How can a binder grip a surface built largely from loops and strands, where prolines and other nonpolar side chains lie between acidic residues? This is the problem posed by a site on UPF0213 protein VC_A0739, approached here with a helical minibinder of 66 residues. Nothing was tested at the bench: all structures and all effects on binding are computed predictions.

Target sequence: MENLAELPSPWFVYLVRCANNALYCGITTDVSRRFAQHQKGRGAKALRGKGPLELVWSLPVADGKSAALKLEYRIKALSKSQKEALVAGMARIDQLEIIFQ

Starting binder: MTPEDRKIYRENLAIRQKLIEQGKSTPYLEKAFNAMVDAMEKGGTKELIAWYLLLFQREAKRLFNQ

Here is the predicted structure of the unmutated complex.
């Protein structure tokens, strides 16, 4: 493939673990760059002073920023244990609305 | 290319070949597959590989449902 201009631009939803074990959810077009910004204290104000930080989960979202924002909202509404299930690979977001384990 | 990338490659190559054999392949499917492989070969992040995999699998699902 010589030209990728016709494929859509990526969006991701991700989770960052703080030193106090809390999980922060965000969206971005580039997870590595955004995580590096958070680590350097140049990212979300909510994450400043919360290090060491760890990127623990991400998911690509195919239908643009609006879809990524909707998914971010849904993930933020989950309980801590449900977010931990995503991180552990025990569940997908749609499965967590019907708890399987 | 990691062992995980190679497994993803083999599984999705089989899907791609099945669609070609059914005469259902599209330029979008081929672009997404090739972008996935290119990311694997160039040492792209897991996230970028997962992005192109998602694009490929959505198109493949659409084509199988024709």
């Amino acid at each position: 493939m010589e030209n990728l201009a016709e494929l859509p631009s990526p969006w991701f939803v991700y989770l960052v673990r703080c030193a106090n074990n809390a999980l922060y959810c965000g969206i971005t077009t580039d997870v590595s760059r955004r995580f590096a910004q958070h680590q350097k204290g140049r990212g979300a104000k909510a994450l400043r002073g919360k290090g060491p930080l760890e990127l623990v989960w991400s998911l690509p979202v195919a239908d643009g920023k609006s879809a990524a924002l909707k998914l971010e909202y849904r993930i933020k509404a989950l309980s801590k244990s449900q977010k931990e299930a995503l991180v552990a690979g025990m569940a997908r977001i749609d499965q967590l609305e019907i708890i399987f384990q | 290319m990691t062992p995980e990338d190679r497994k993803i490659y083999r599984e999705n190559l089989a899907i791609r070949q099945k669609l070609i054999e059914q005469g259902k392949s599209t330029p979008y499917l081929e672009k997404a597959f090739n972008a996935m492989v290119d990311a694997m070969e160039k040492g792209g992040t897991k996230e970028l590989i997962a992005w192109y995999l998602l694009l490929f699998q959505r198109e493949a699902k659409r084509l199988f449902n024709q």

Each variant is made from, and compared with, the reference, meaning the best design so far. Residues belong to the binder unless marked as the target's.

## Variant 1

What happens when Y28R/L54E places charges in helices 2 and 3?

Prediction: The pair is very harmful. In the reference, Y28 rests on target L7 and P8, while L54 covers target P60, V61 and A62. The variant has no reliable placement, plausibly because charges suit these nonpolar patches poorly. The starting design remains the reference.

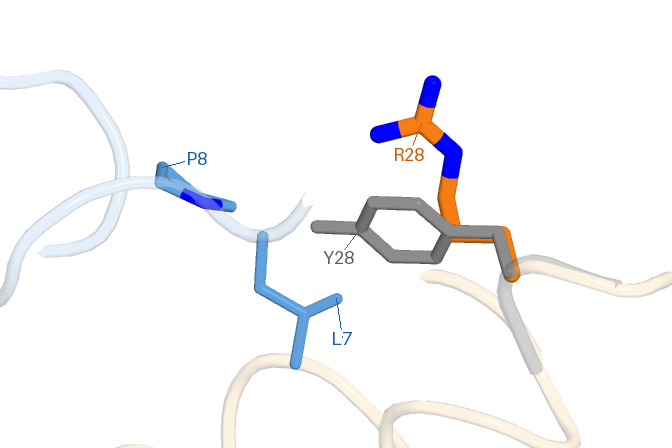
Y28R laid onto the reference pose, with the old side chain gray, the new one orange, and target L7 and P8 blue. Here and below, any dashes link polar atoms that lie close in one sampled model; a bond that most other predictions lack is treated as absent in the text.

## Variant 2

How does K31R/W51F, in helices 2 and 3, fare?

Prediction: It is expected to be very helpful and becomes the reference. R31 retains the contact with target L7 but loses lysine's salt bridge to target E6. Like the tryptophan, F51 meets target P8, S9, P10, F12 and P60, but it exchanges target A62 for V61. Meanwhile L48 gains target P10, and L55 gains target A62. The smaller ring may let helix 3 settle more snugly, though neither mutation is tested alone.

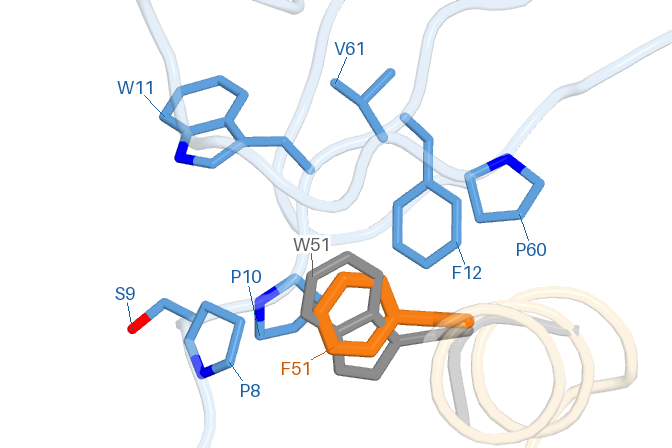
W51F among target P8, S9, P10, W11, F12, P60 and V61.

## Variant 3

What does K7A/N12E do in helix 1?

Prediction: The change is harmless, with no clear gain, and is not kept. It makes the helix more negative, but neither position holds a lasting contact with the target before or after.

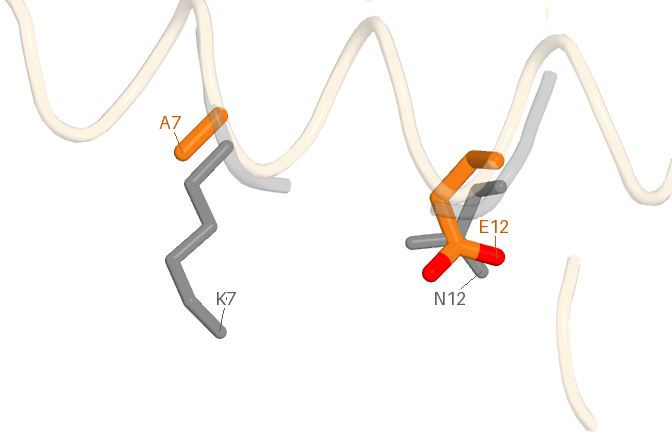
K7A/N12E, with no target residue near enough to draw.

## Variant 4

What follows from A32W/L48W/Y52M/R58L, across helices 2 and 3?

Prediction: This set is very harmful and is discarded. In the reference, A32 grazes target L7, Y52 lies against it, L48 meets target P10, and R58 pairs with target D63. No dependable complex emerges. The tryptophans may crowd the interface, and leucine cannot form the salt bridge.

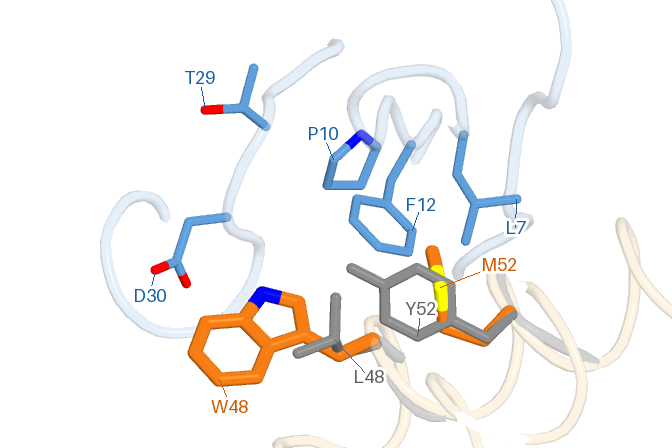
L48W/Y52M laid onto the reference pose beside target L7, P10, F12, T29 and D30.

## Variant 5

How does helix 3 respond to L55M/R58K?

Prediction: Although conservative, the pair is very harmful and is dropped. M55 keeps target P8 and A62 but loses target L7. K58 preserves the salt bridge to target D63 and adds target A62, while F51 loses target V61. Side-chain shape therefore seems to matter even when charge is preserved.

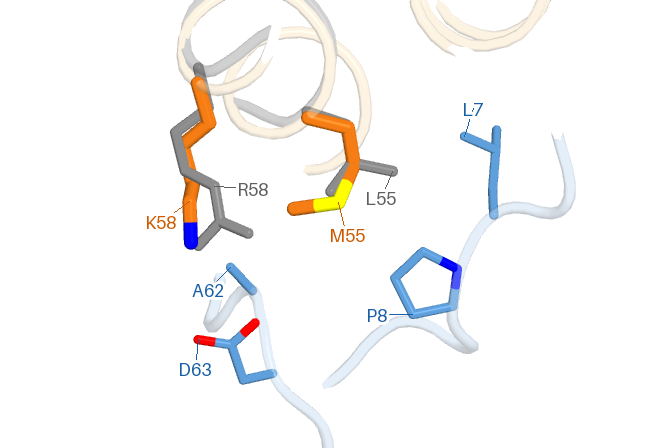
L55M/R58K with target L7, P8, A62 and D63.

## Variant 6

What is the effect of the helix 3 neighbours A50V/F51M?

Prediction: They are very harmful, so the reference stands. A50 only skims target P60, whereas F51 occupies the centre of the site. The variant cannot be placed with confidence, perhaps because flexible methionine replaces a flat ring poorly or because branched valine disfavors the helix.

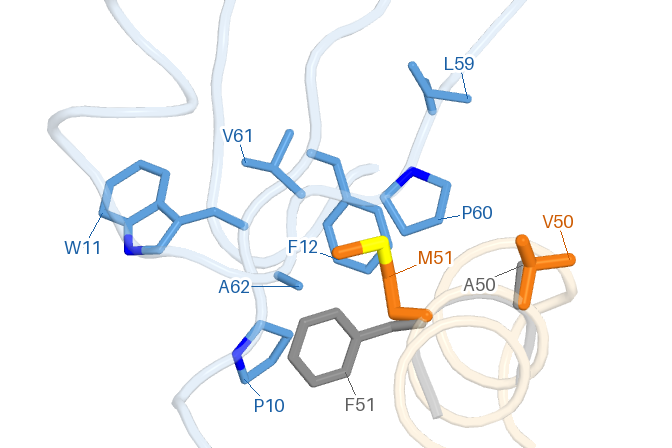
A50V/F51M overlaid on the reference pose near target P10, W11, F12, L59, P60, V61 and A62.

## Variant 7

What comes of adding positive charges to helices 2 and 3 with A35R/L55K?

Prediction: The result is very harmful, and neither mutation is kept. A35 brushes target L7, and L55 covers target L7, P8 and A62. Burying charge against these nonpolar groups is probably costly, which could explain why no convincing pose is found.

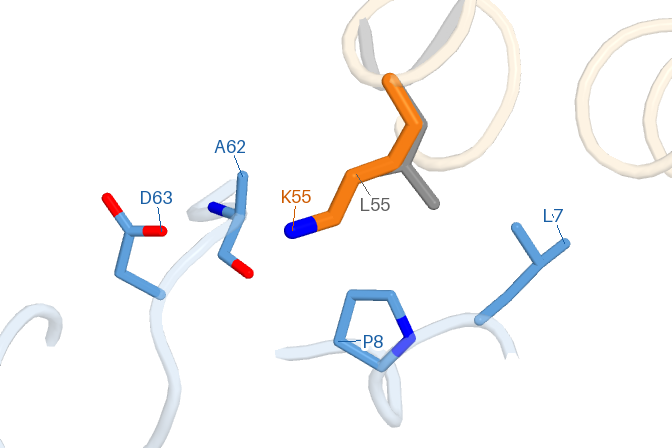
L55K laid onto the reference pose with target L7, P8, A62 and D63.

## Variant 8

How does A39V/T45S/I49V/N65A, spanning helix 2, a loop and helix 3, compare?

Prediction: The set is helpful, and all four mutations enter the reference. T45 lightly touches target S32, while S45 has no persistent contact. The other positions have none before or after. These contacts do not explain the gain.

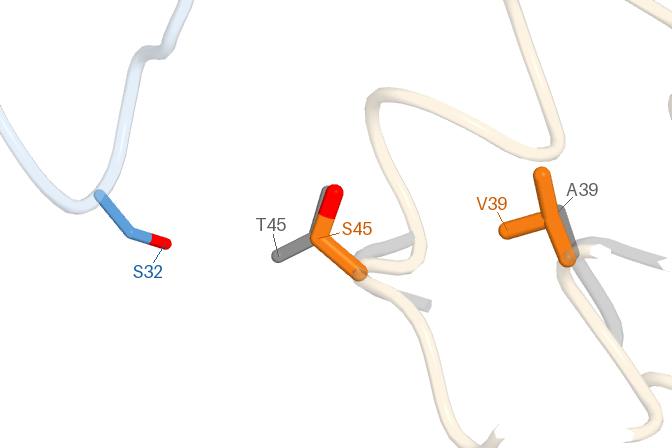
A39V/T45S with target S32.

## Variant 9

What does Y28F/R31G/F51Y/R58L do to helices 2 and 3?

Prediction: It is very harmful and is set aside. In the current reference, R31 lies against target A5 and L7 and hydrogen-bonds to the backbone of target A5. Glycine removes that side chain, and leucine forfeits the charge facing target D63. A hydroxyl also leaves the ring at 28 and appears on the central ring at 51. Any of these could explain the lack of a trustworthy pose.

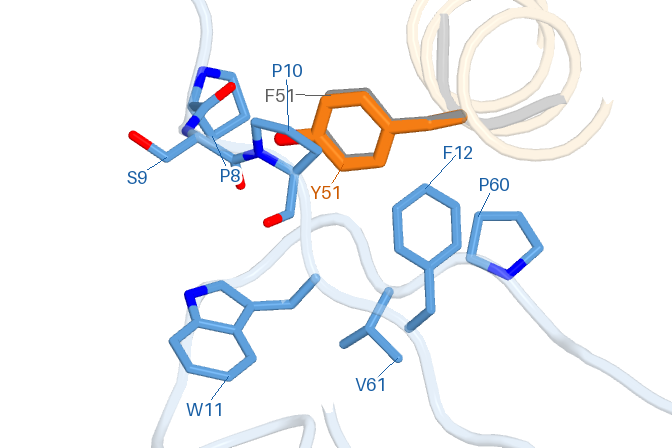
F51Y overlaid on the reference pose among target P8, S9, P10, W11, F12, P60 and V61.

## Variant 10

What results from E47D/L48S/A50L/Y52I, early in helix 3?

Prediction: The combination is very harmful, leaving the reference unchanged. E47 lies along target F12 and V31, and L48 against target P10, surfaces that shorter polar residues may fail to cover. The other mutations add bulk near target P60 and remove a ring from target L7. With no reliable complex, these explanations remain tentative.

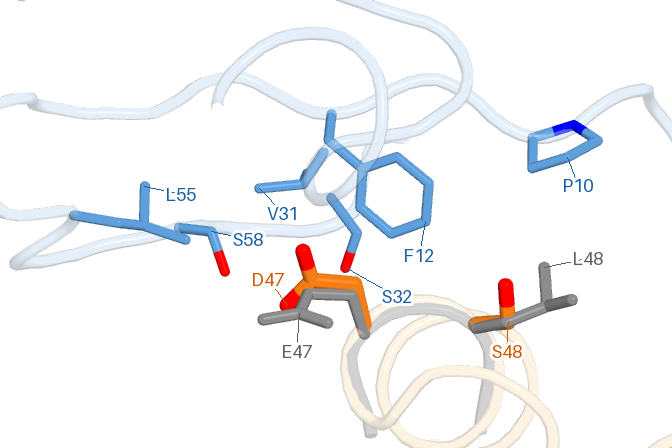
E47D/L48S laid onto the reference pose near target P10, F12, V31, S32, L55 and S58.

## Variant 11

What happens when R31K/F51W restores two starting residues?

Prediction: The reversal is harmful and is not adopted. K31 still meets target L7 but loses target A5, including the hydrogen bond. W51 trades target V61 for A62, and L55 loses target A62 as R58 gains it. This agrees with variant 2, again without separating the two positions.

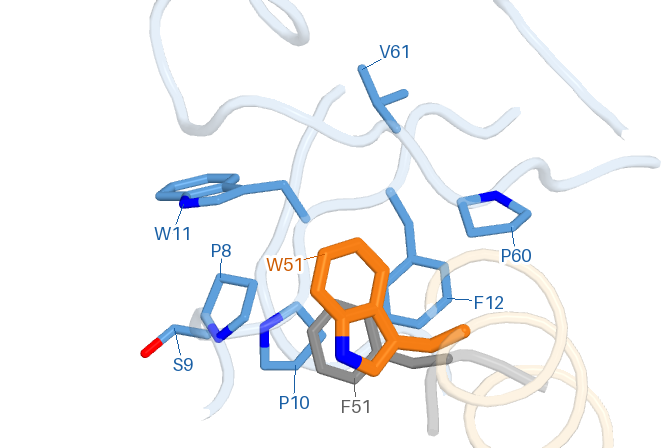
F51W among target P8, S9, P10, W11, F12, P60 and V61.

## Variant 12

How does E47L/L48I/A50M/L54V, all in helix 3, perform?

Prediction: It is very harmful and is rejected. L47 adds target S58, I48 adds target F12, and M50 sits more fully on target P60. However, V54 only grazes target P60 and A62, which leucine covered. That loss may outweigh the additions, or the branched isoleucine and valine may weaken the helix.

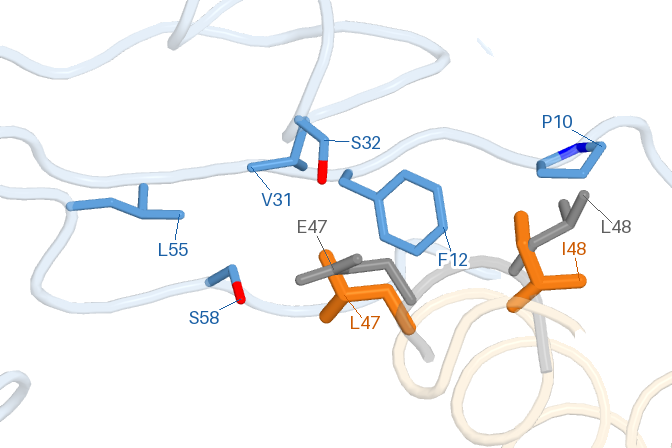
E47L/L48I with target P10, F12, V31, S32, L55 and S58.

## Variant 13

What should be expected of Y28V/A35S/F51L/L55P, in helices 2 and 3?

Prediction: These mutations are very harmful, and none is retained. They remove the ring beside target L7 and P8 and the central ring beside target F12 and P60, while adding a hydroxyl near target L7. Proline may also distort helix 3. The binder finds no well-defined position.

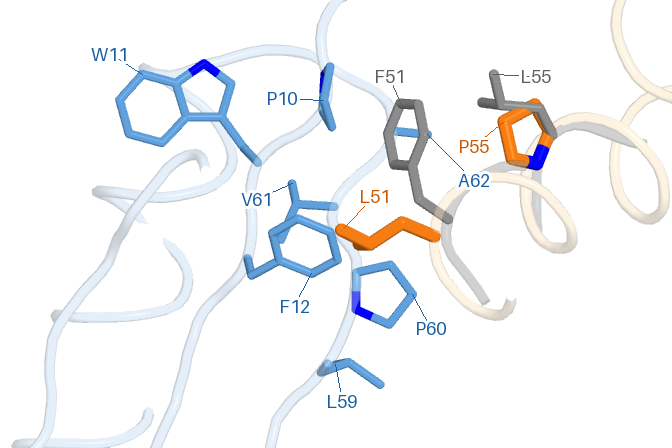
F51L/L55P overlaid on the reference pose with target P10, W11, F12, L59, P60, V61 and A62.

## Variant 14

Where does Y28R/A50I, in helices 2 and 3, lead?

Prediction: The pair is harmful, so the reference holds. R28 hydrogen-bonds to the backbone of target E6 but gives up tyrosine's contacts with target L7 and P8. I50 presses on target P60, while F51 loses target V61. The additions apparently do not repay the lost packing. Since a pose survives here, L54E may have contributed to the larger loss in variant 1, although the backgrounds differ.

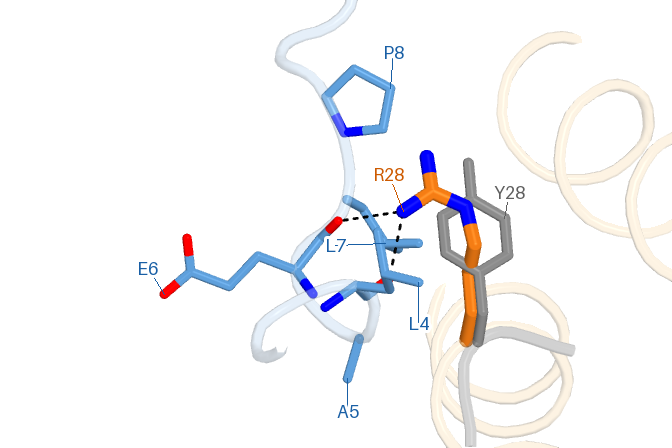
Y28R beside target L4, A5, E6, L7 and P8.

## Variant 15

What if E47W/A50W/F51I/R58Y redistributes the rings along helix 3?

Prediction: The effect is very harmful, and the set is abandoned. The central ring and the charge facing target D63 both disappear, while bulk arrives near target F12, V31 and P60. No credible pose results, possibly through crowding as well as lost contacts.

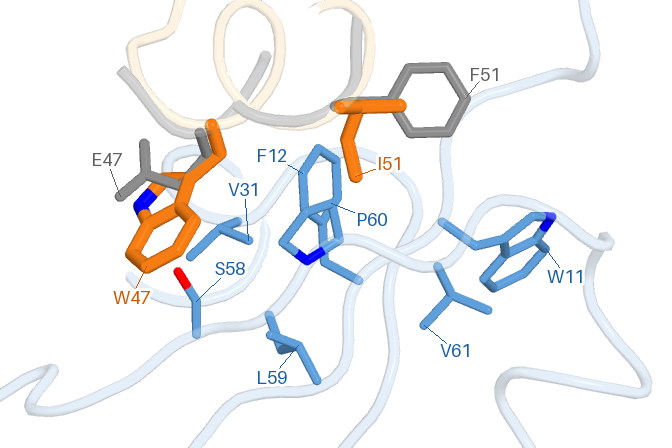
E47W/F51I laid onto the reference pose near target W11, F12, V31, S58, L59, P60 and V61.

## Variant 16

How does P27I/L48F/A50L/R58F, in helices 2 and 3, turn out?

Prediction: It is very harmful and is not carried forward. In the reference, P27 meets target A5, L48 meets target P10, and A50 skims target P60. Larger replacements may not fit, and F58 cannot form a salt bridge with target D63. The variant's placement is too uncertain to distinguish these causes.

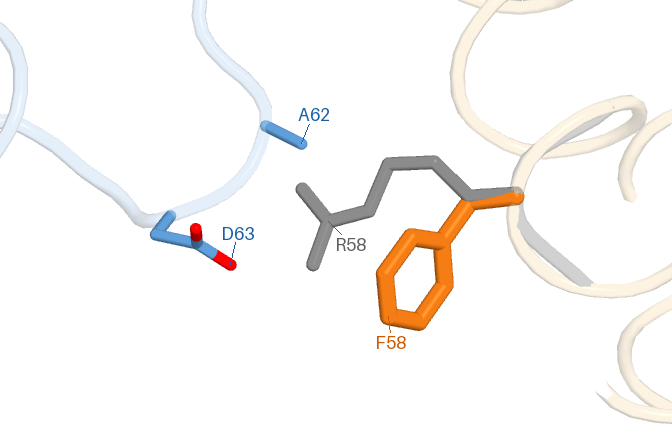
R58F overlaid on the reference pose beside target A62 and D63.

## What the target wants

The best design overall is variant 8, which carries K31R/W51F and A39V/T45S/I49V/N65A. It is predicted to be far better than the start, with a confidently modelled interface.

Final binder: MTPEDRKIYRENLAIRQKLIEQGKSTPYLERAFNAMVDVMEKGGSKELVAFYLLLFQREAKRLFAQ

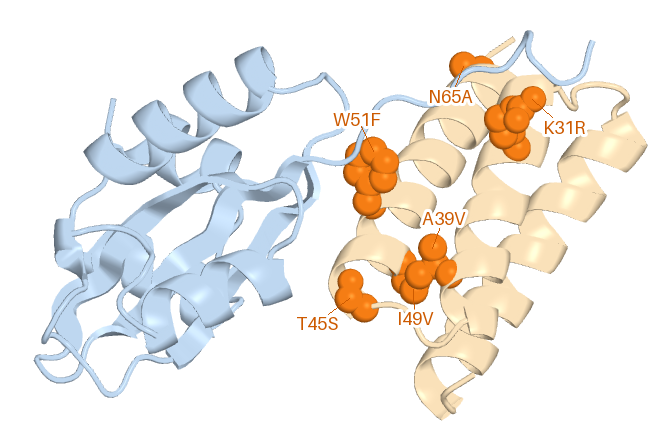
The final complex, with the target pale blue, the binder pale orange, and side chains that differ from the start as orange spheres.

The predictions favor a closely fitted nonpolar face on helix 3. F51 sits between the target's P8 to F12 stretch and its P60 and V61, flanked by leucines at 48, 54 and 55. Y28 and Y52 cover target L7, and P27 meets target A5. Long charged side chains suit the edges: R31 at the backbone of target A5, E47 along target F12 and V31, and R58 opposite target D63.

The predictions disfavor charges at 28, 54 and 55, extra bulk at 50, and replacements for F51 or R58, even similar ones. Because every variant combines mutations, these preferences are inferences. Together they suggest that fit matters more here than simply adding nonpolar bulk.